# Design review: a minibinder against a DMP19-domain protein

The target is a DNA mimic protein DMP19 C-terminal domain-containing protein from Planctomycetia.

Target sequence: MPTETEVFDRIDSVIEPFDSYKRALEDLREIPPGFAYCFAIHYVHADIFNGGISQLHGNSSWCLILDAIDGAKAANVPAVAQVLREIVYYYHAKGRSKLKRRIPDGYFDDMPSDWDKSLETLEDDYFALESDIENLIPTLCEKHESLFQPSA

Starting binder: MYTDKEKKELLFEAYEKAKEEYSKKYPGKNMTVENIDMYDDEEENVLVVIFGVDVSDDDIIEYEYDFPED

Predicted structure:
């Protein structure tokens, strides 16, 4: 079973030099998926912890959230996967449910005033699960070793 | 029209389908989603979900799923 240190040492060796979260994910696609899950969980949590859900957009780390969802599912922690899914759906609220045109996601500078209230509710839900979120990476390393192994 | 709860469920149902299709074409690789688009198409009476997926440096493919609205 890999240790967390071994996992993040391997991640660092693959993504060095760091350019962007999107590029890091592209590089991590070349090794077993557990590494991308741990990378995504770590940085999504760091951004939400430091600046709330909106920080995902501010730091361009929002592209990691689908891998964080997949990691939470792989860890068999469905409550965390569910709150992260709600965050993904929330990011599509402006312009995505409208029938007249496609609008790119992630454009939040002009969000309606009720955006802040919904975001606070989602942040409360996220932080209610903080202990489970912080245990995701240890759980993946200790109980899901196959996610860090090449397929046969 | 689907409710917000139903749209959320369909979005992630479509995501799982896209991962499955991707894994058949690119075995052993995780799917990198570039963008997500979801909208009601009133002319076709469907909810449309589209995942733009990176397959190489500047090459993106789309996985589209239509869900009947009745």

Nothing here was measured: all structures and effects on binding are a model's predictions.

## The binder's helix and first strand

The first variant is F12L+V33T. The binder's Phe12, in the helix, packs against target Ile69, Arg85 and Val88, and its loop residue Val33 against target Leu66. This variant is predicted to bind far less tightly than the starting design. It has no reliable pose. A smaller side chain at 12 and a more polar one at 33 could each weaken hydrophobic packing.

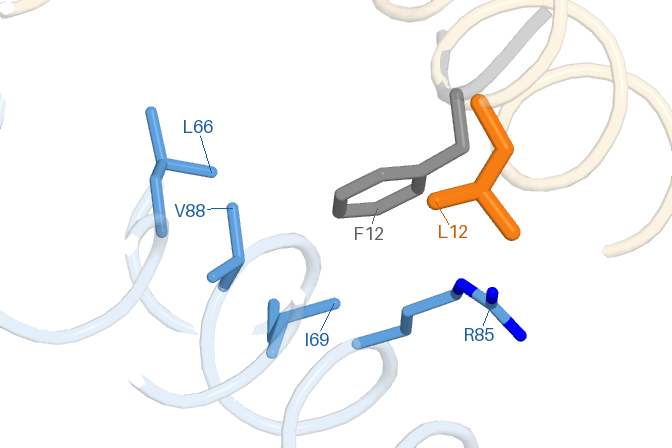
F12L overlaid on the earlier pose by target Leu66, Ile69, Arg85 and Val88, with the old side chain gray, the new one orange and target residues blue. Here and below, any dashes link polar atoms that lie close in one sampled model; some don't hold up in repeat predictions, and the text doesn't count them.

In Y15H+Y39P, the binder's helical Tyr15 rests on target Leu66 and Asp70 and hydrogen-bonds to the latter, while its Tyr39 only grazes target Arg96. With these edits, the target is expected to find the binder a much looser partner. The model cannot place it with confidence. Histidine may fall short of tyrosine's reach, or proline may disrupt the first strand.

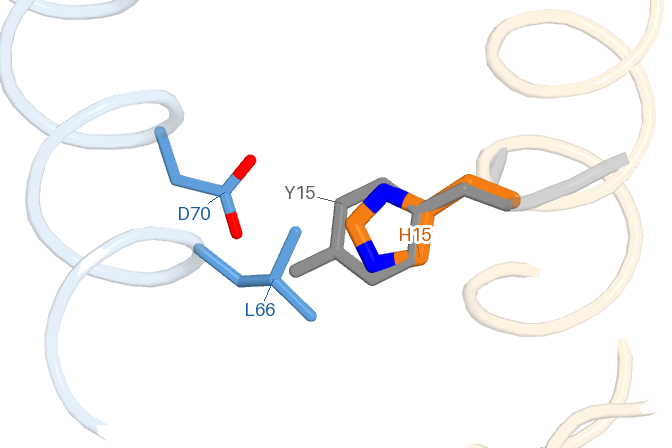
Y15H overlaid on the earlier pose, near target Leu66 and Asp70.

M38I+Y39W alters the same strand, where binder Met38 lies against target Tyr89 and Tyr39 brushes target Arg96. Here the prediction is tighter binding, and the variant becomes the current lead. Ile38 packs on target Ala93, while Trp39 makes no lasting contact. Both residues suit strands and may steady this one, though neither can be credited alone.

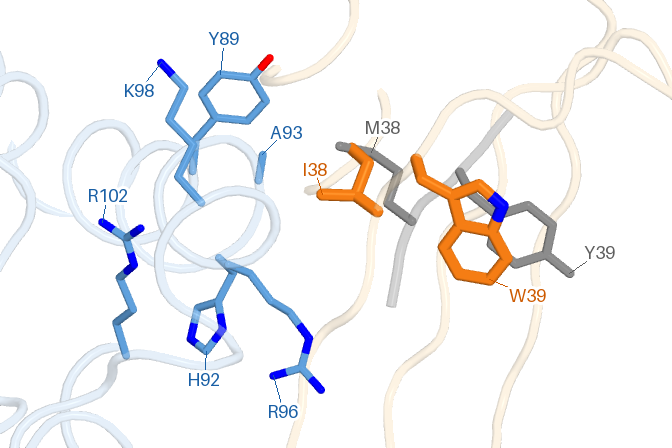
M38I+Y39W with target Tyr89, His92, Ala93 and Arg96.

I36T changes a binder strand residue that packs against target Leu66 and His92. The variant is predicted to bind far less tightly than the current lead. No dependable pose emerges. Threonine keeps isoleucine's branching but is smaller and polar, which probably suits this nonpolar contact poorly.

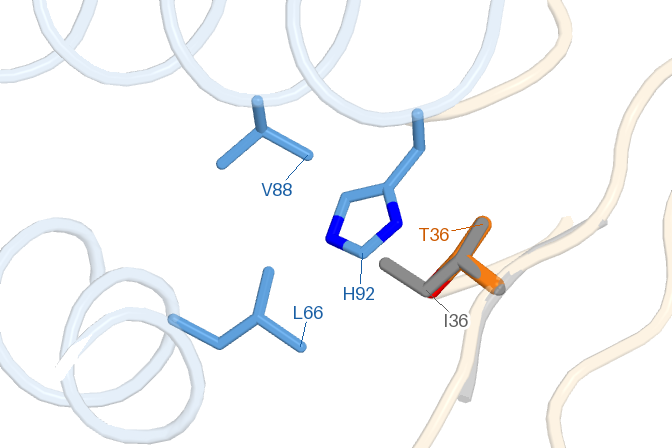
I36T overlaid on the earlier pose, near target Leu66, Val88 and His92.

D4P sits near the start of the binder's helix, where Asp4 packs on target Tyr89 and hydrogen-bonds to it. If proline goes in, the target is expected to find a much looser partner. The pose becomes uncertain. Proline's side chain cannot hydrogen-bond, so a polar anchor is probably lost.

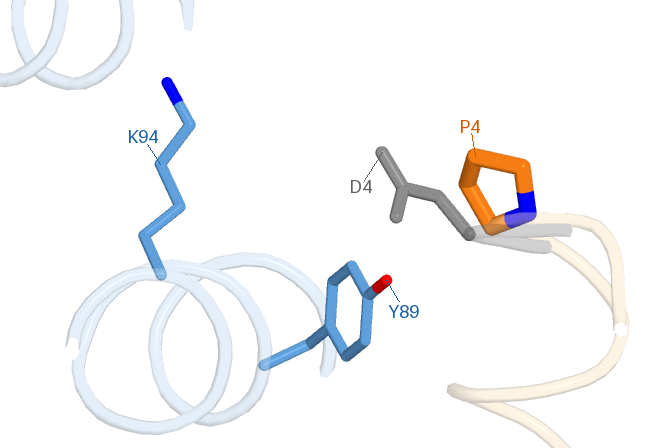
D4P beside target Tyr89 and Lys94.

## The binder's loop and helix face

N30Y replaces binder Asn30, a loop residue that lies against target Arg29 and makes a backbone hydrogen bond with it. For this edit, modelled binding is looser. Tyr30 packs on target Arg29, Ala36 and Asp67 and hydrogen-bonds to Asp67, but the backbone bond is gone. Asparagine may support a loop shape worth more than these added contacts.

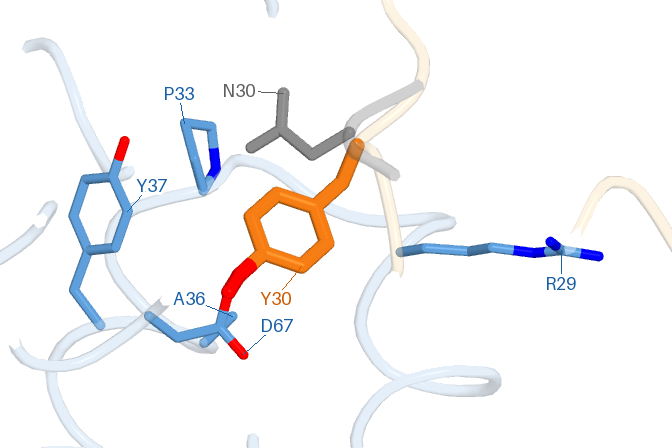
N30Y among target Arg29, Pro33, Ala36 and Asp67.

K19P+D54V changes two charged binder residues. Helical Lys19 forms a salt bridge with target Asp70 near the like-charged Lys73, and Asp54, in the second strand, pairs with target Lys22 near Glu26. The variant is predicted to bind far less tightly than the current lead. It has no trustworthy pose. Proline within the helix is a plausible cause, but valine's share is unknown.

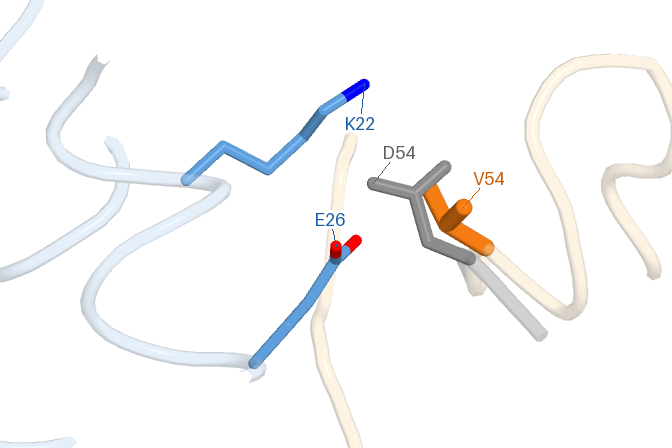
D54V overlaid on the earlier pose, near target Lys22 and Glu26.

In F12P+E34N, binder Phe12 starts out against target Leu66, Ile69, Arg85 and Val88, and the binder's strand residue Glu34 has a salt bridge to target Lys22. With both edits, the target is expected to find a far looser partner. No convincing complex forms. Proline removes the aromatic ring and probably bends the helix, which could explain the result without the edit at 34.

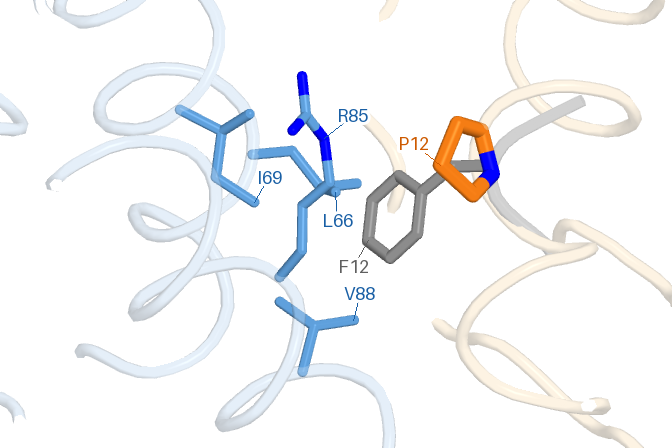
F12P overlaid on the earlier pose, near target Leu66, Ile69, Arg85 and Val88.

E16Q+E34A neutralizes the binder's helical Glu16, which pairs with target Lys73 near the like-charged Asp70, and Glu34, which pairs with target Lys22. The prediction is much looser binding. The binder's placement is again unreliable. Lost charge pairing may be responsible, though the edits cannot be separated.

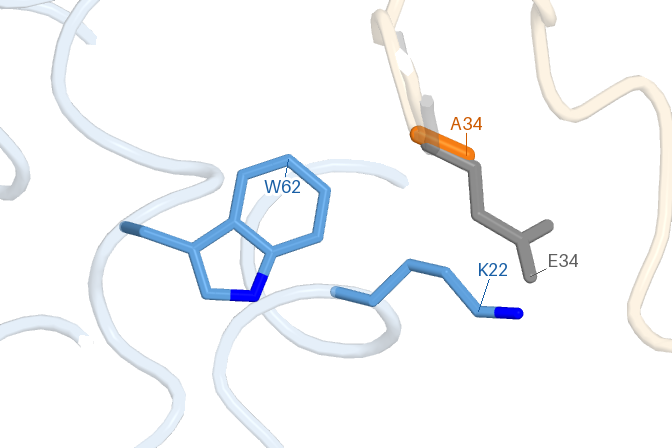
E34A overlaid on the earlier pose, near target Lys22 and Trp62.

K8L changes the binder's helical Lys8, which packs on target Glu86 and Tyr89 and forms a salt bridge with Glu86. The variant is predicted to bind far more tightly than the current lead, and replaces it. Leu8 keeps that packing and adds target Arg85. Leucine favors helices and can cover the tyrosine ring and the nonpolar stems of charged side chains, apparently outweighing an exposed salt bridge.

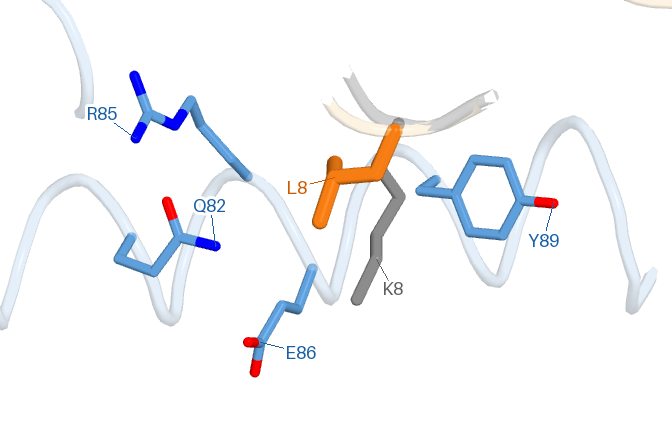
K8L with target Gln82, Arg85, Glu86 and Tyr89.

## Strand and helix contacts

D37Y alters a binder strand residue that only skims target Lys100 and Arg101. With tyrosine there, the target is expected to find an essentially unchanged partner, so the current lead stays. Tyr37 packs on target Lys98, while binder Ile38 loses contact with target His92. The gain and loss may cancel.

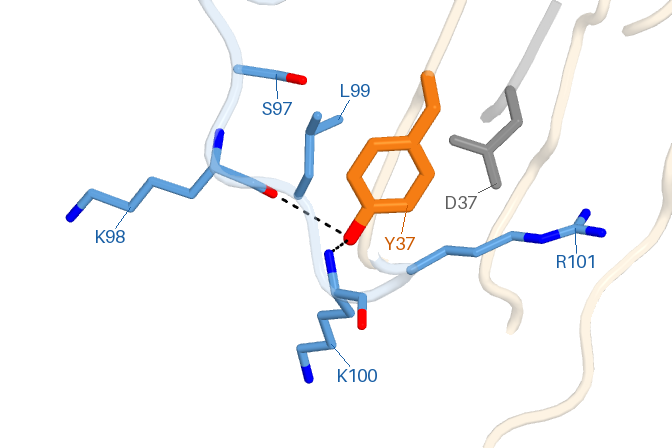
D37Y near target Lys98, Lys100 and Arg101.

F12V changes only binder Phe12, seated against target Leu66, Ile69, Arg85 and Val88. Modelled binding is far looser. No credible pose remains. Valine probably leaves this hydrophobic patch underfilled, consistent with the variants carrying leucine or proline here.

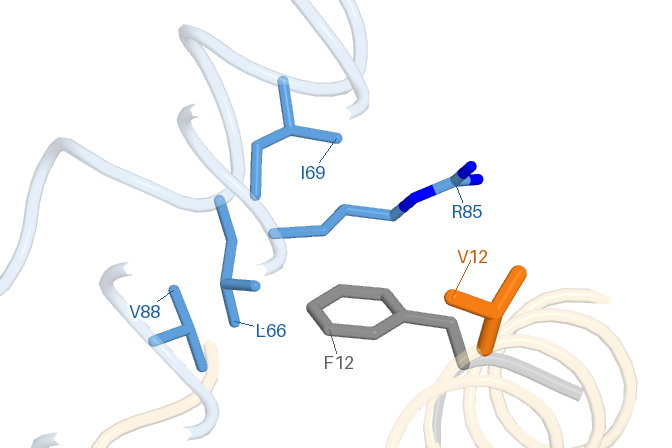
F12V overlaid on the earlier pose, near target Leu66, Ile69, Arg85 and Val88.

E34G removes the binder side chain that pairs with target Lys22. The variant is predicted to bind about as tightly as the current lead, and is not kept. Gly34 has no steady target contact, so the salt bridge seems dispensable. That casts suspicion on F12P and E16Q in the earlier pairs, although those were made on a lead without Leu8.

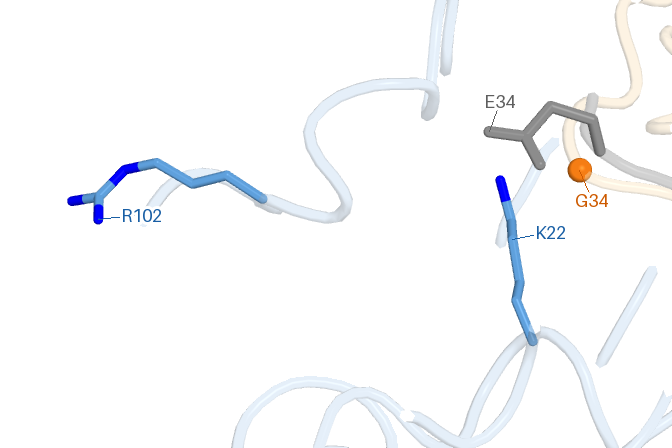
E34G with target Lys22 and Arg102.

I36T returns on the lead containing Leu8, where binder Ile36 packs on target His92 and makes a backbone hydrogen bond with it. The target is expected to find this variant a looser partner. Thr36 hardly reaches His92, the pose shifts, and binder Asp57 loses its salt bridge to target Arg23. Isoleucine's nonpolar bulk appears to help seat the strand in both backgrounds.

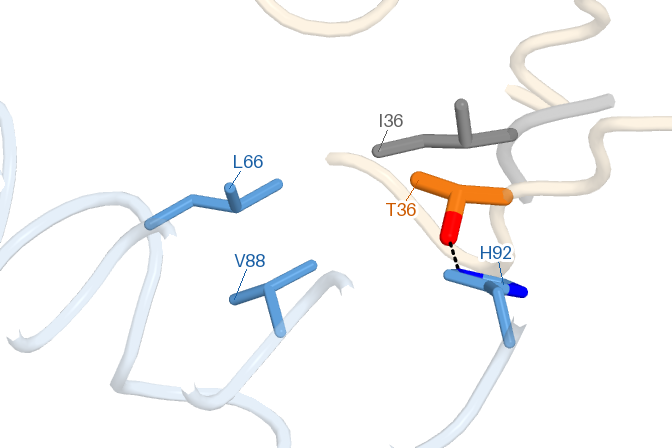
I36T near target Leu66, Val88 and His92.

K7Y replaces the binder's helical Lys7, which rests on target Tyr89. The prediction is looser binding. Tyr7 still packs there, but binder Leu11 loses its contact with Tyr89, and binder Asp57 its bridge to target Arg23. The rigid ring may disturb neighboring packing that flexible lysine allows.

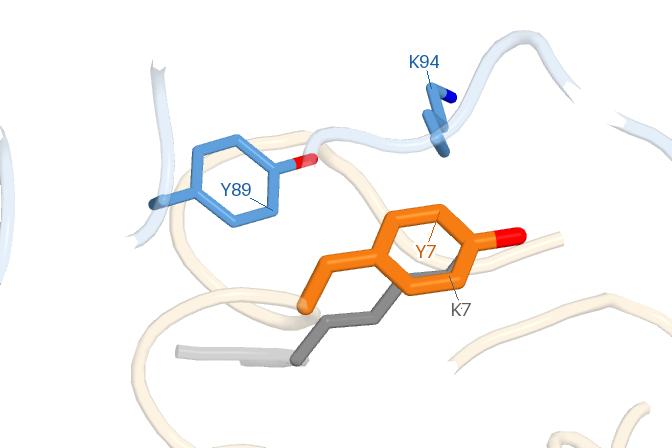
K7Y beside target Tyr89 and Lys94.

## The edges of the interface

In D4E+D57Y, binder Asp4 packs on and hydrogen-bonds to target Tyr89 and pairs with Lys94. The binder's loop residue Asp57 pairs with target Arg23 near the like-charged Glu26. The variant is predicted to bind less tightly than the current lead. Glu4 keeps the Tyr89 contacts but not the salt bridge, and Tyr57 finds no steady partner. The pose shifts, parting binder Leu11 from target Tyr89 and binder Ile38 from target His92. Either edit could be responsible.

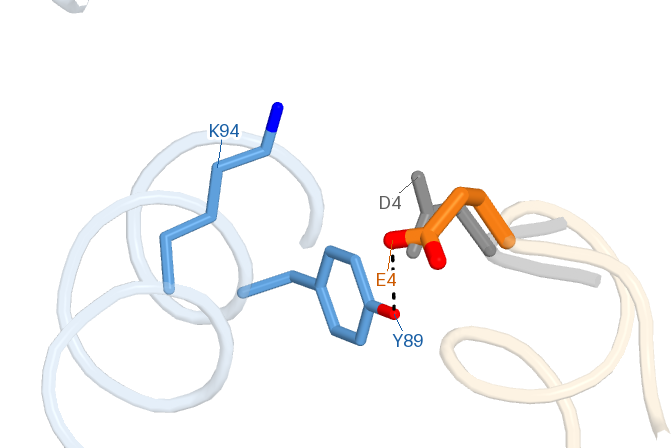
D4E beside target Tyr89 and Lys94.

T32V+D54S changes the binder's loop residue Thr32, which hydrogen-bonds to target Arg29, and its Asp54, which pairs with target Lys22 but lies near Glu26. With these edits, the target is expected to find a tighter partner, and this becomes the current lead. Val32 packs on target Leu25 and Glu26, while Ser54 hydrogen-bonds to target Glu26 and Arg29. Binder Met31 loses its backbone bond to Arg29, but binder Asn30 gains bonds to the target backbone at Leu28 and Arg29. Added packing and relief of charge repulsion may both contribute.

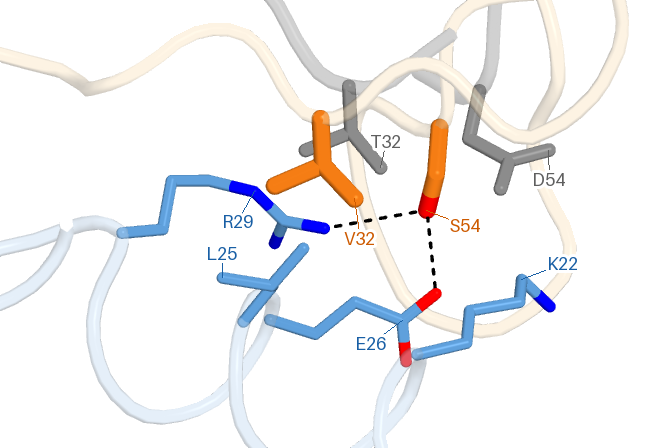
T32V+D54S with target Lys22, Leu25, Glu26 and Arg29.

D4S shortens binder Asp4, which packs on target Tyr89 and Lys94, hydrogen-bonding to the first and pairing with the second. Modelled binding is about the same, and the edit is not carried forward. Ser4 keeps the Tyr89 bond, adds bonding to target Asp114 and packs on target Trp115. Binder Asp41 gains a salt bridge to target Lys98, while binder Leu11 and Ile38 lose packing. Hydrogen bonding at position 4 seems more important than charge.

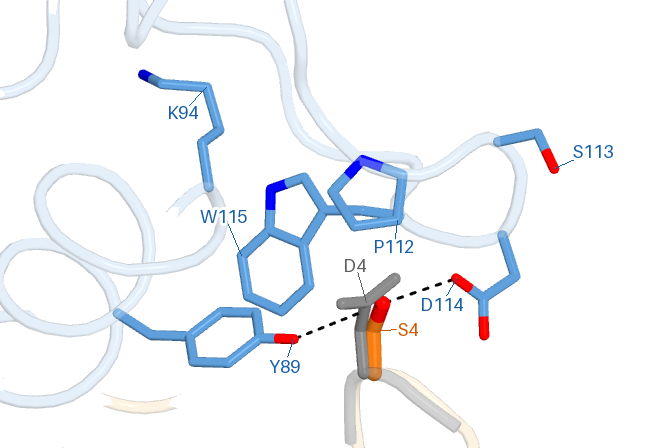
D4S with target Tyr89, Lys94, Asp114 and Trp115.

N30T+V32A edits the binder's loop. Asn30 bonds to the target backbone at Leu28, Arg29 and Ile31 and packs on Arg29 and Pro33, while Val32 covers target Leu25 and Glu26. The variant is predicted to bind far less tightly than the current lead. Thr30 still contacts Arg29 and Pro33 but loses the bonds to Leu28 and Ile31, and Ala32 merely grazes Arg29. Both losses plausibly loosen the loop's hold, in unknown proportion.

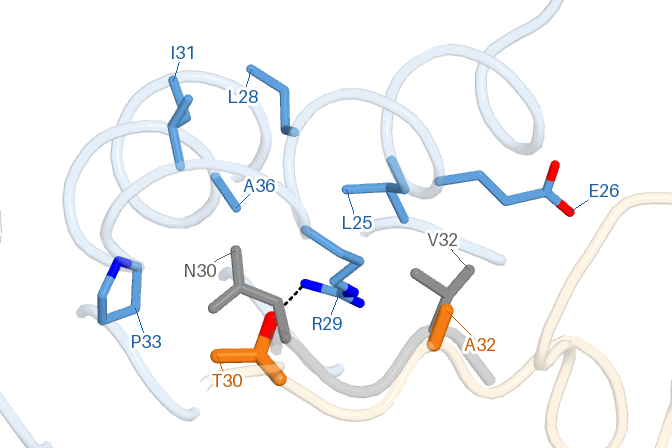
N30T+V32A with target Leu25, Glu26, Leu28, Arg29, Ile31 and Pro33.

## What the target favors

The best design carries K8L+T32V+M38I+Y39W+D54S. It is predicted to bind far more tightly than the starting design, with a confidently modelled interface.

Final binder: MYTDKEKLELLFEAYEKAKEEYSKKYPGKNMVVENIDIWDDEEENVLVVIFGVSVSDDDIIEYEYDFPED

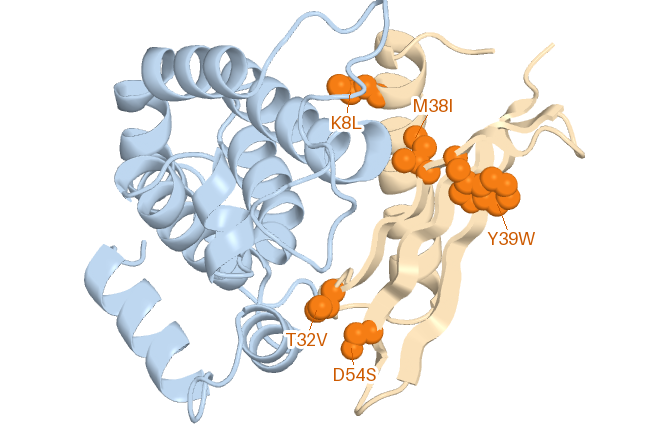
The final complex, with the target pale blue, the binder pale orange and side chains that differ from the start as orange spheres.

The predictions favor a nonpolar core on the binder: a large aromatic at 12 against target Leu66, Ile69, Arg85 and Val88, leucine at 8 against target Arg85, Glu86 and Tyr89, and isoleucine at 36 against target Leu66 and His92. Around target Tyr89, they favor keeping binder Lys7 and a hydrogen-bonding side chain at 4.

Along target Leu25 to Pro33, the favored binder has asparagine at 30 to bond with the backbone, valine at 32 for packing and neutral serine at 54 beside target Glu26. The evidence for Val32 and Ser54 comes only from paired edits, as it does for Ile38 and Trp39, and for retaining binder Tyr15, Glu16, Lys19, Val33 and Asp57. Binder positions 34 and 37 look more tolerant.

The predictions argue against shrinking the nonpolar anchors, putting proline in the helix or first strand, and introducing tyrosine at 7 or 30. They give no reason to preserve every salt bridge, since close packing can be worth more.